# Mutating a nanobody against a VRR-NUC domain protein

The target is a VRR-NUC domain-containing protein from Enterococcus.

Target sequence: MILEKDVESYFKKQIEKKGAWCPKWESPGTRGVPDRLVFLPEGRITVVEMKRPKGGVVSKSQKKIAEKLRDLGHSVWHCYSKEEADWLINTFEEMGWLQ

Starting nanobody, numbered sequentially along the chain: QVQLVESGGGLVQAGGSLRLSCAASGFTGSIYGDHWYRQAPGKEREWVAAILDKGGNIHYADSVKGRFTISRDNAKNTVYLQMNSLKPEDTAVYYCNVDIKSDDGTFTRYWGQGTQVTVSS

Folding the sequences together gives this model.
């Protein structure tokens, strides 16, 4: 069984190899923030919510935070597996967010 | 087998509009991302727009922001690119690209054949 932390560790490792910085986002006064901030070249920032491959569910508080971020013009990404992590990183490369 | 059917290209005068469509069929699993790319004569193919996470994430290249709108009809598995205020610099072959996650978790990217957009001054 692949755990959420296994997917999260993989994503962080792979994207940091590409020149990003991927610290955990902790916000003690706010429930439902995405798991990871992703600092990308050229001053770009995005966020990624990690979910386990089976039974991963976006909670009500996570949906509210995601909506707030999107209303401010920020993308919120979801990642359910190592395969999705690879796809996200490739997508960021295709979009010119990574070099 | 997966099929992507692109349509909506053509010749238009500067300042005009076109709407591109890309309908996907012949697959199992889920579409996780739709992109539009374009390639002008003598240039490398460049990314134009994306609609990801089944419609939850939308992004544009700086050169088209405010003029192009990407959207998706999930029931028809069709992505659209509404192109307004077209400029001669938008002249290119436009390609759709679809990322499909199969039931075994494998992602595969599929490309359309391309549709020509020509913007005359």
């Amino acid at each position: 069984m692949i755990l959420e932390k296994d997917v999260e560790s993989y994503f962080k490792k792979q994207i940091e190899k590409k020149g990003a910085w991927c610290p955990k986002w902790e916000s003690p006064g706010t429930r439902g923030v995405p798991d990871r901030l992703v600092f990308l070249p050229e001053g770009r920032i995005t966020v990624v919510e990690m979910k386990r491959p089976k039974g991963g569910v976006v909670s009500k508080s996570q949906k509210k935070i995601a909506e707030k971020l999107r209303d401010l013009g920020h993308s919120v990404w979801h990642c359910y597996s190592k395969e999705e992590a690879d796809w996200l990183i490739n997508t960021f490369e295709e979009m010119g967010w990574l070099q | 087998q997966v099929q992507l059917v692109e349509s909506g290209g053509g010749l238009v005068q500067a300042g005009g509009s076109l709407r591109l469509s890309c309908a996907a069929s012949g697959f199992t699993g889920s579409i996780y991302g739709d992109h539009w790319y374009r390639q002008a004569p003598g240039k490398e193919r460049e990314w134009v727009a994306a609609i990801l996470d089944k419609g939850g994430n939308i992004h544009y290249a700086d050169s088209v922001k405010g003029r192009f709108t990407i959207s998706r009809d999930n029931a028809k598995n069709t992505v659209y690119l509404q192109m307004n205020s077209l400029k001669p610099e938008d002249t290119a072959v436009y390609y759709c690209n679809v990322d499909i996650k199969s039931d075994d978790g494998t992602f595969t990217r599929y490309w359309g054949q391309g549709t020509q957009v020509t913007v005359s001054s």

Every structure and binding effect described here is a computed prediction, and none has been measured.

## 1. F107Y

Problem: What does adding a hydroxyl to CDR3 with F107Y do?

Solution: The modelled interface deteriorates sharply, so the starting design remains the baseline. F107 rests against the target's helical E83, E84 and W87, whereas the tyrosine variant has no reliable pose. The hydroxyl may crowd this site or be buried without a hydrogen-bond partner.

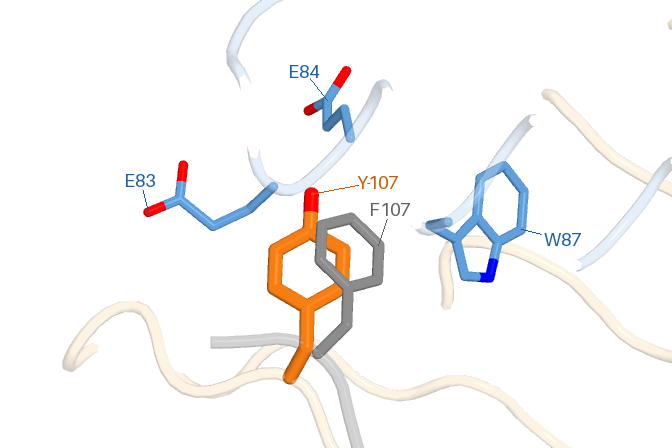
F107Y laid onto the baseline pose beside target E83, E84 and W87, with the old side chain gray, the new one orange and target residues blue. Throughout, dashed lines are the polar contacts of just the one model drawn; a bond that most other predictions lack is treated as absent in the text.

## 2. G105E

Problem: How does G105E, which puts an acid in CDR3, fare?

Solution: It scores below the baseline and is dropped. G105 only grazes the target's E83, and with glutamate the binder cannot be placed with confidence. Charge repulsion is one possible cause, and losing glycine's backbone flexibility is another.

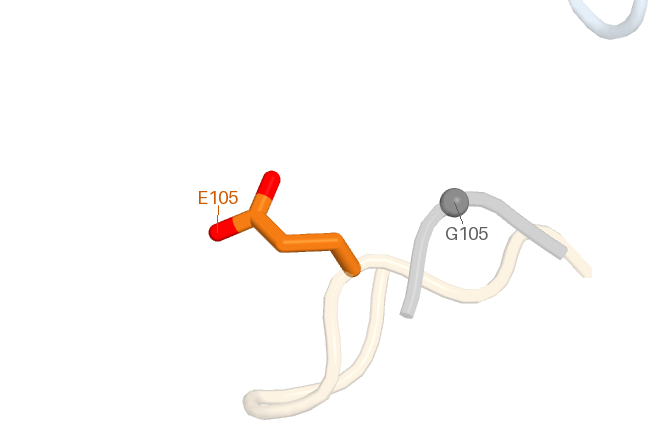
G105E laid onto the baseline pose, with no target residue close enough to draw.

## 3. G105N

Problem: What about a neutral amide at the same position, G105N?

Solution: This variant also scores below the baseline. The faint touch on target E83 again gives way to an uncertain pose. Asparagine is uncharged, so repulsion cannot explain both results; the loop may need glycine's small size or flexibility.

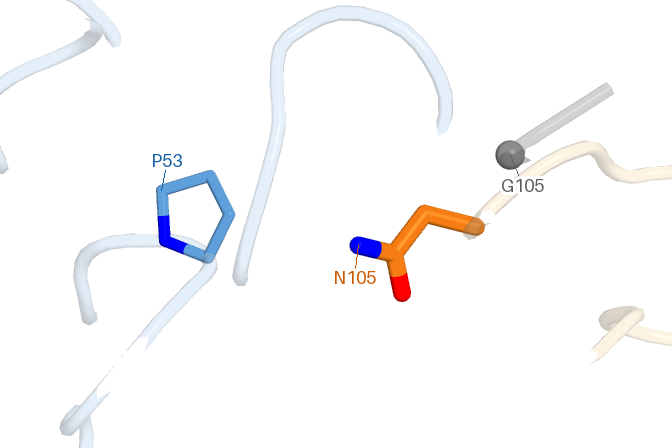
G105N shown with target P53.

## 4. R109L

Problem: What follows when R109L swaps a CDR3 charge for a hydrophobic group?

Solution: The modelled interface deteriorates, and arginine stays. R109 forms a salt bridge with the target's E94, which leucine cannot do, and the variant has no dependable pose. A positive side chain probably suits this acidic neighborhood better.

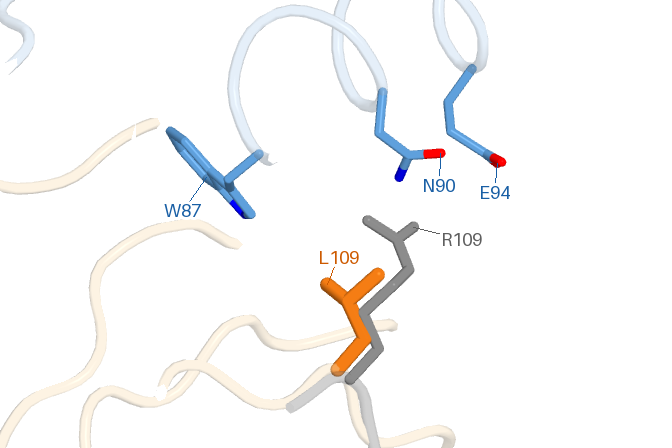
R109L laid onto the baseline pose near target W87, N90 and E94.

## 5. D34R

Problem: What does reversing a CDR1 charge with D34R do?

Solution: The modelled interface improves, and this variant becomes the baseline. Neither residue touches the target consistently, so the contacts offer no explanation. A more positive binder might better complement the target's E83, E84 and E94 from a distance.

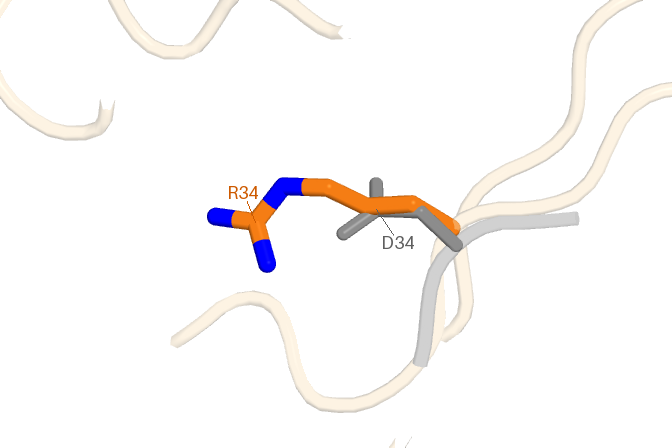
D34R, with no target residue close enough to draw.

## 6. G55L

Problem: How does G55L, which adds a hydrophobic side chain to CDR2, compare?

Solution: It scores above the baseline and is carried forward alongside D34R. Glycine makes no lasting contact, while leucine lies against H78 on a target strand. The binder's D53 also gains contact with target W77 and W87, suggesting that the loop fits more closely.

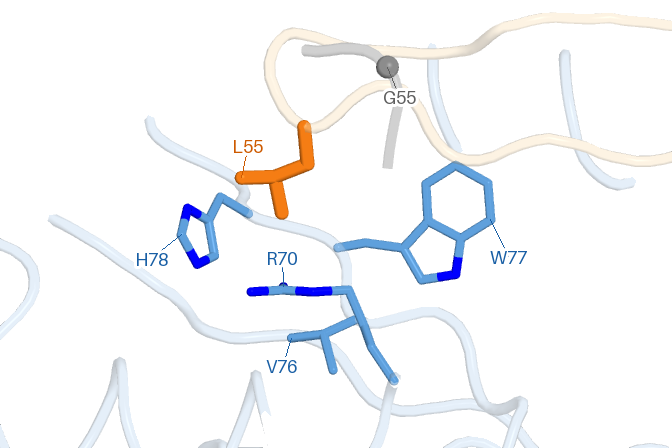
G55L near target R70, V76, W77 and H78, with the old binder laid onto the new pose.

## 7. F107Y

Problem: How does F107Y behave with R34 and L55 in place?

Solution: The variant scores far below the baseline and is discarded. Phenylalanine still sits against target E83, E84 and W87, and tyrosine again leaves the pose unresolved. The hydroxyl's apparent cost persists despite the changes in the other loops.

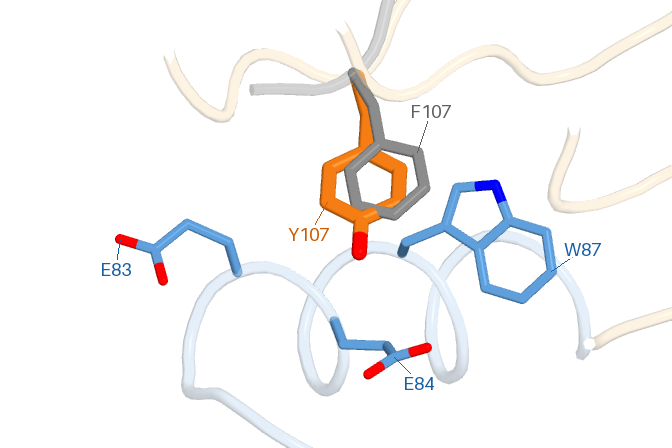
F107Y with target E83, E84 and W87.

## 8. L52M, L55Q, F107Y

Problem: What happens when L52M and L55Q in CDR2 accompany F107Y in CDR3?

Solution: The modelled interface deteriorates severely, and none is kept. In the baseline, L52 nestles among target W77, W87, T91 and M95, L55 meets H78, and F107 meets E83, E84 and W87. The variant has no trustworthy pose. F107Y does comparable damage alone, so we learn little about the other two.

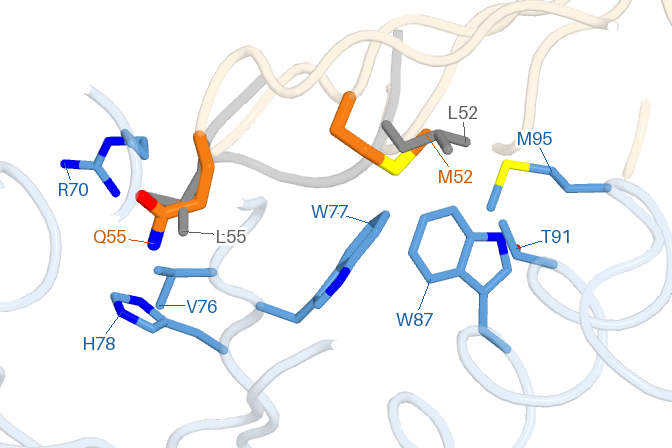
L52M and L55Q laid onto the baseline pose near target R70, V76, W77, H78, W87, T91 and M95.

## 9. Y32W, K54P, R109K

Problem: What comes of one mutation per loop: Y32W in CDR1, K54P in CDR2 and R109K in CDR3?

Solution: The modelled interface improves, and all three join the baseline. W32 keeps tyrosine's packing against target E84 and W87 but loses its hydrogen bond to E84. P54 brushes target H78, where lysine had no stable contact. K109 gives up the E94 salt bridge and just reaches target N90.

Elsewhere, binder W47 gains contact with target E94 and binder L55 with V76, while binder D53 leaves W77 and W87. A broader ring or a stiffer CDR2 could help, but no mutation can be credited individually.

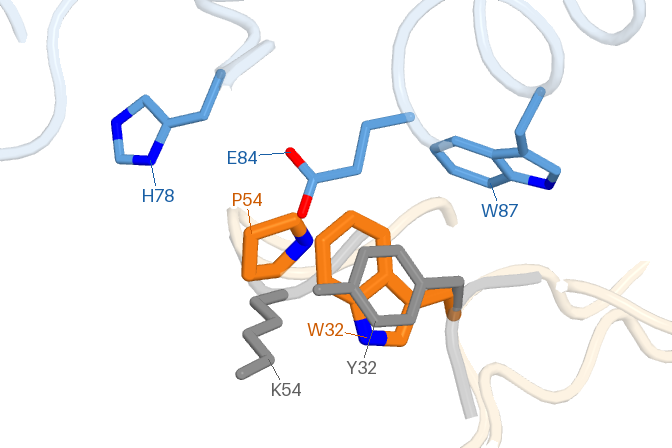
Y32W and K54P with target H78, E84 and W87.

## 10. L52I

Problem: Does moving a side-chain branch in CDR2 with L52I matter?

Solution: The variant scores about level with the baseline, so leucine stays. Isoleucine retains target W77, W87 and T91 but loses M95, and binder D99 comes close to the similarly charged target E94. This largely hydrophobic patch seems to tolerate a different shape.

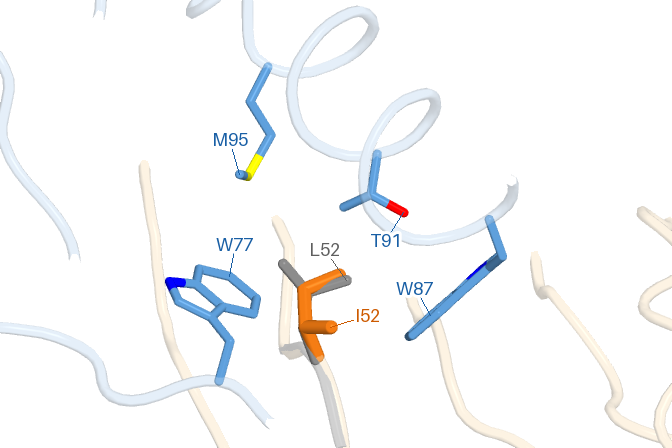
L52I with target W77, W87, T91 and M95.

## 11. P54F, G105D, T106S

Problem: How does P54F in CDR2 fare together with G105D and T106S in CDR3?

Solution: The trio scores below the baseline and is set aside. F54 leans more fully on target H78 than proline does, and binder D53 regains target W87, but binder L55 loses V76 and W77. D105 presses on target E83, bringing its negative charge near both E83 and E84, while S106 loses threonine's faint touch on E83. Repulsion or the loss of glycine could contribute, though neither is isolated here.

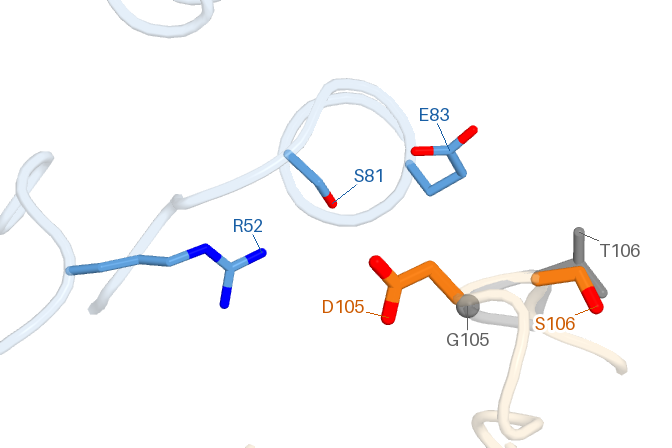
G105D and T106S with target R52, S81 and E83.

## 12. W47V

Problem: What is the effect of shrinking a framework residue with W47V?

Solution: The modelled interface deteriorates greatly, and tryptophan is retained. W47 covers target E94 and M95, whereas valine reaches only E94. Binder H59 also loses its hydrogen bond to target S75 and its packing on W77, and binder L55 loses V76. The large ring probably supports CDR2 as well as covering the target.

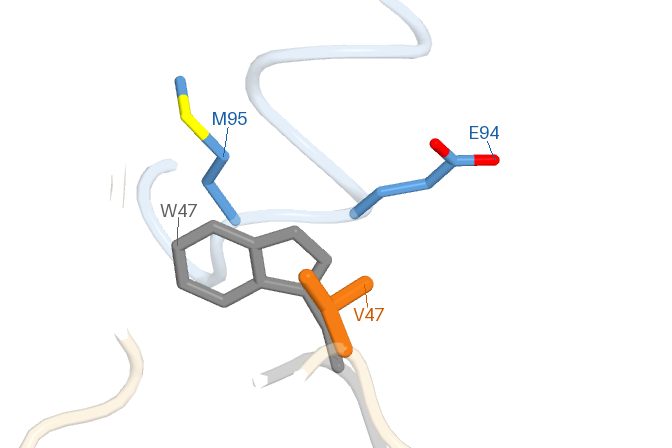
W47V with target E94 and M95.

## 13. L52T, L55I, G105F

Problem: What results from L52T and L55I in CDR2 plus G105F in CDR3?

Solution: The variant scores below the baseline, which stands. T52 holds target W77 and W87 but loses T91 and M95. I55 keeps target W77 and H78 and trades V76 for R70. F105, like glycine, hardly touches target E83.

Binder H35 and K109 gain hydrogen bonds to target E94 and N90 respectively, while binder D99 approaches the negative E94. Polar threonine in a hydrophobic patch and the missing glycine are both plausible causes.

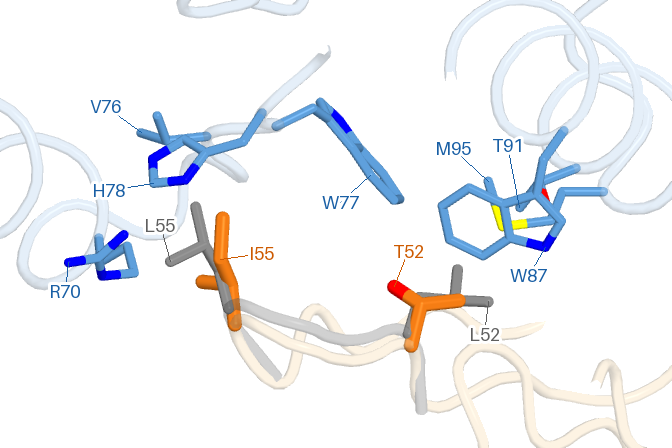
L55I and L52T with target R70, V76, W77, H78, W87, T91 and M95.

## 14. L55G, F107Y, K109R

Problem: What if two starting residues return through L55G and K109R, along with F107Y?

Solution: The modelled interface deteriorates steeply, and the baseline is unchanged. L55 lies across target V76, W77 and H78, F107 covers E83, E84 and W87, and K109 skims N90. The variant yields no credible pose, as with every tyrosine at 107, so the two reversions cannot be judged separately.

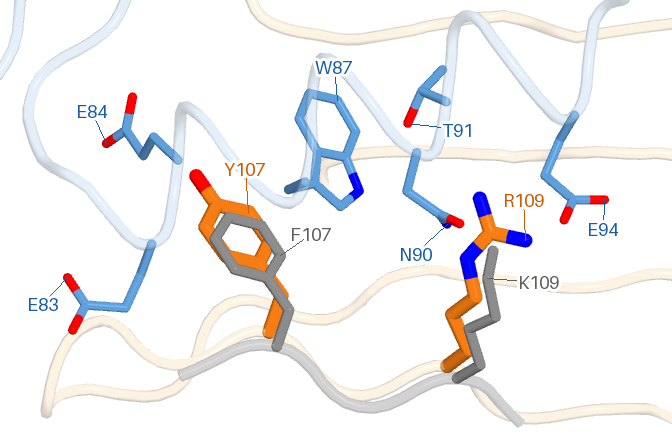
F107Y and K109R with target E83, E84, W87, N90, T91 and E94.

## 15. L52V

Problem: What does shortening the CDR2 leucine with L52V change?

Solution: The modelled interface holds roughly steady, and L52 remains. Like isoleucine, valine keeps target W77, W87 and T91 and loses M95, with binder D99 drawing near target E94. Reaching M95 from this position appears dispensable.

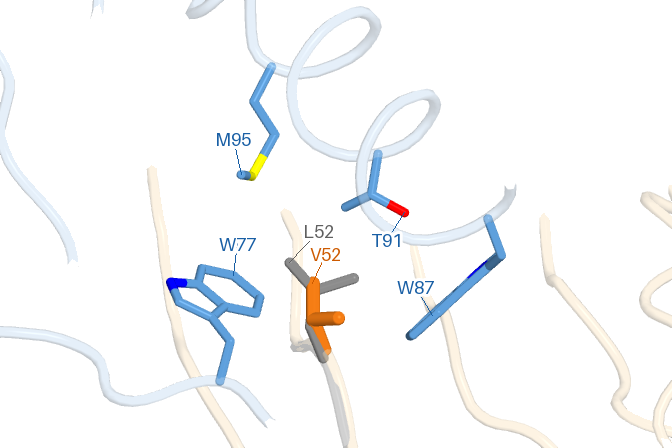
L52V with target W77, W87, T91 and M95.

## 16. P54S, K101L, F107R

Problem: How does P54S in CDR2 perform with K101L and F107R in CDR3?

Solution: The combination scores far below the baseline and is not adopted. It replaces a proline that grazes target H78, a lysine that forms a salt bridge with E84, and the ring against E83, E84 and W87. No convincing pose emerges. Losing either CDR3 anchor could be costly, but their effects cannot be separated.

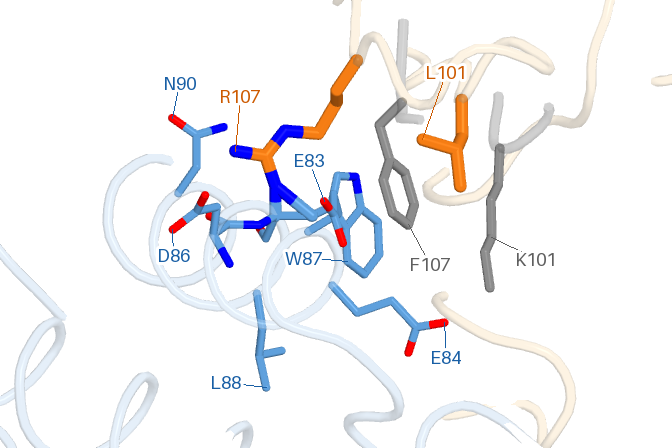
F107R and K101L with target E83, E84, D86, W87, L88 and N90.

## The best design and what the target wants

The best design is variant 9, carrying Y32W, D34R, K54P, G55L and R109K. It scores far above the start, with a confidently predicted interface.

Its sequence: QVQLVESGGGLVQAGGSLRLSCAASGFTGSIWGRHWYRQAPGKEREWVAAILDPLGNIHYADSVKGRFTISRDNAKNTVYLQMNSLKPEDTAVYYCNVDIKSDDGTFTKYWGQGTQVTVSS

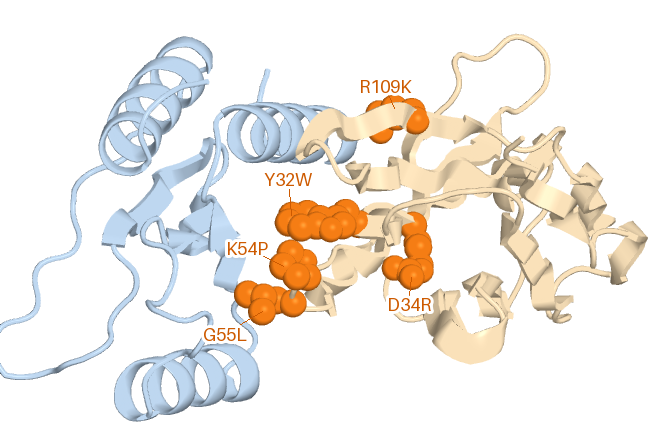
The whole final complex, with the target pale blue, the binder pale orange and side chains that differ from the start as orange spheres.

The predictions favor hydrophobic cover around the target's W77, W87 and M95. On the binder, that means phenylalanine at 107, tryptophan at 47 and an aromatic ring at 32. Position 52 accepts leucine, isoleucine or valine, and leucine at 55 extends the contact across the target's V76–H78 strand.

Polar contacts complete the modelled interface: binder Y37 hydrogen-bonds to target E94, N57 to the V76 backbone, H59 to S75 and D99 to W87, while K101 pairs with E84. None of these binder residues is mutated alone, so their individual worth is unknown.

The predictions also favor arginine over aspartate at binder position 34, glycine at 105 and a positive residue at 109, although its salt bridge appears optional. They argue against tyrosine at 107, valine at 47, leucine at 109 and every replacement tried for G105.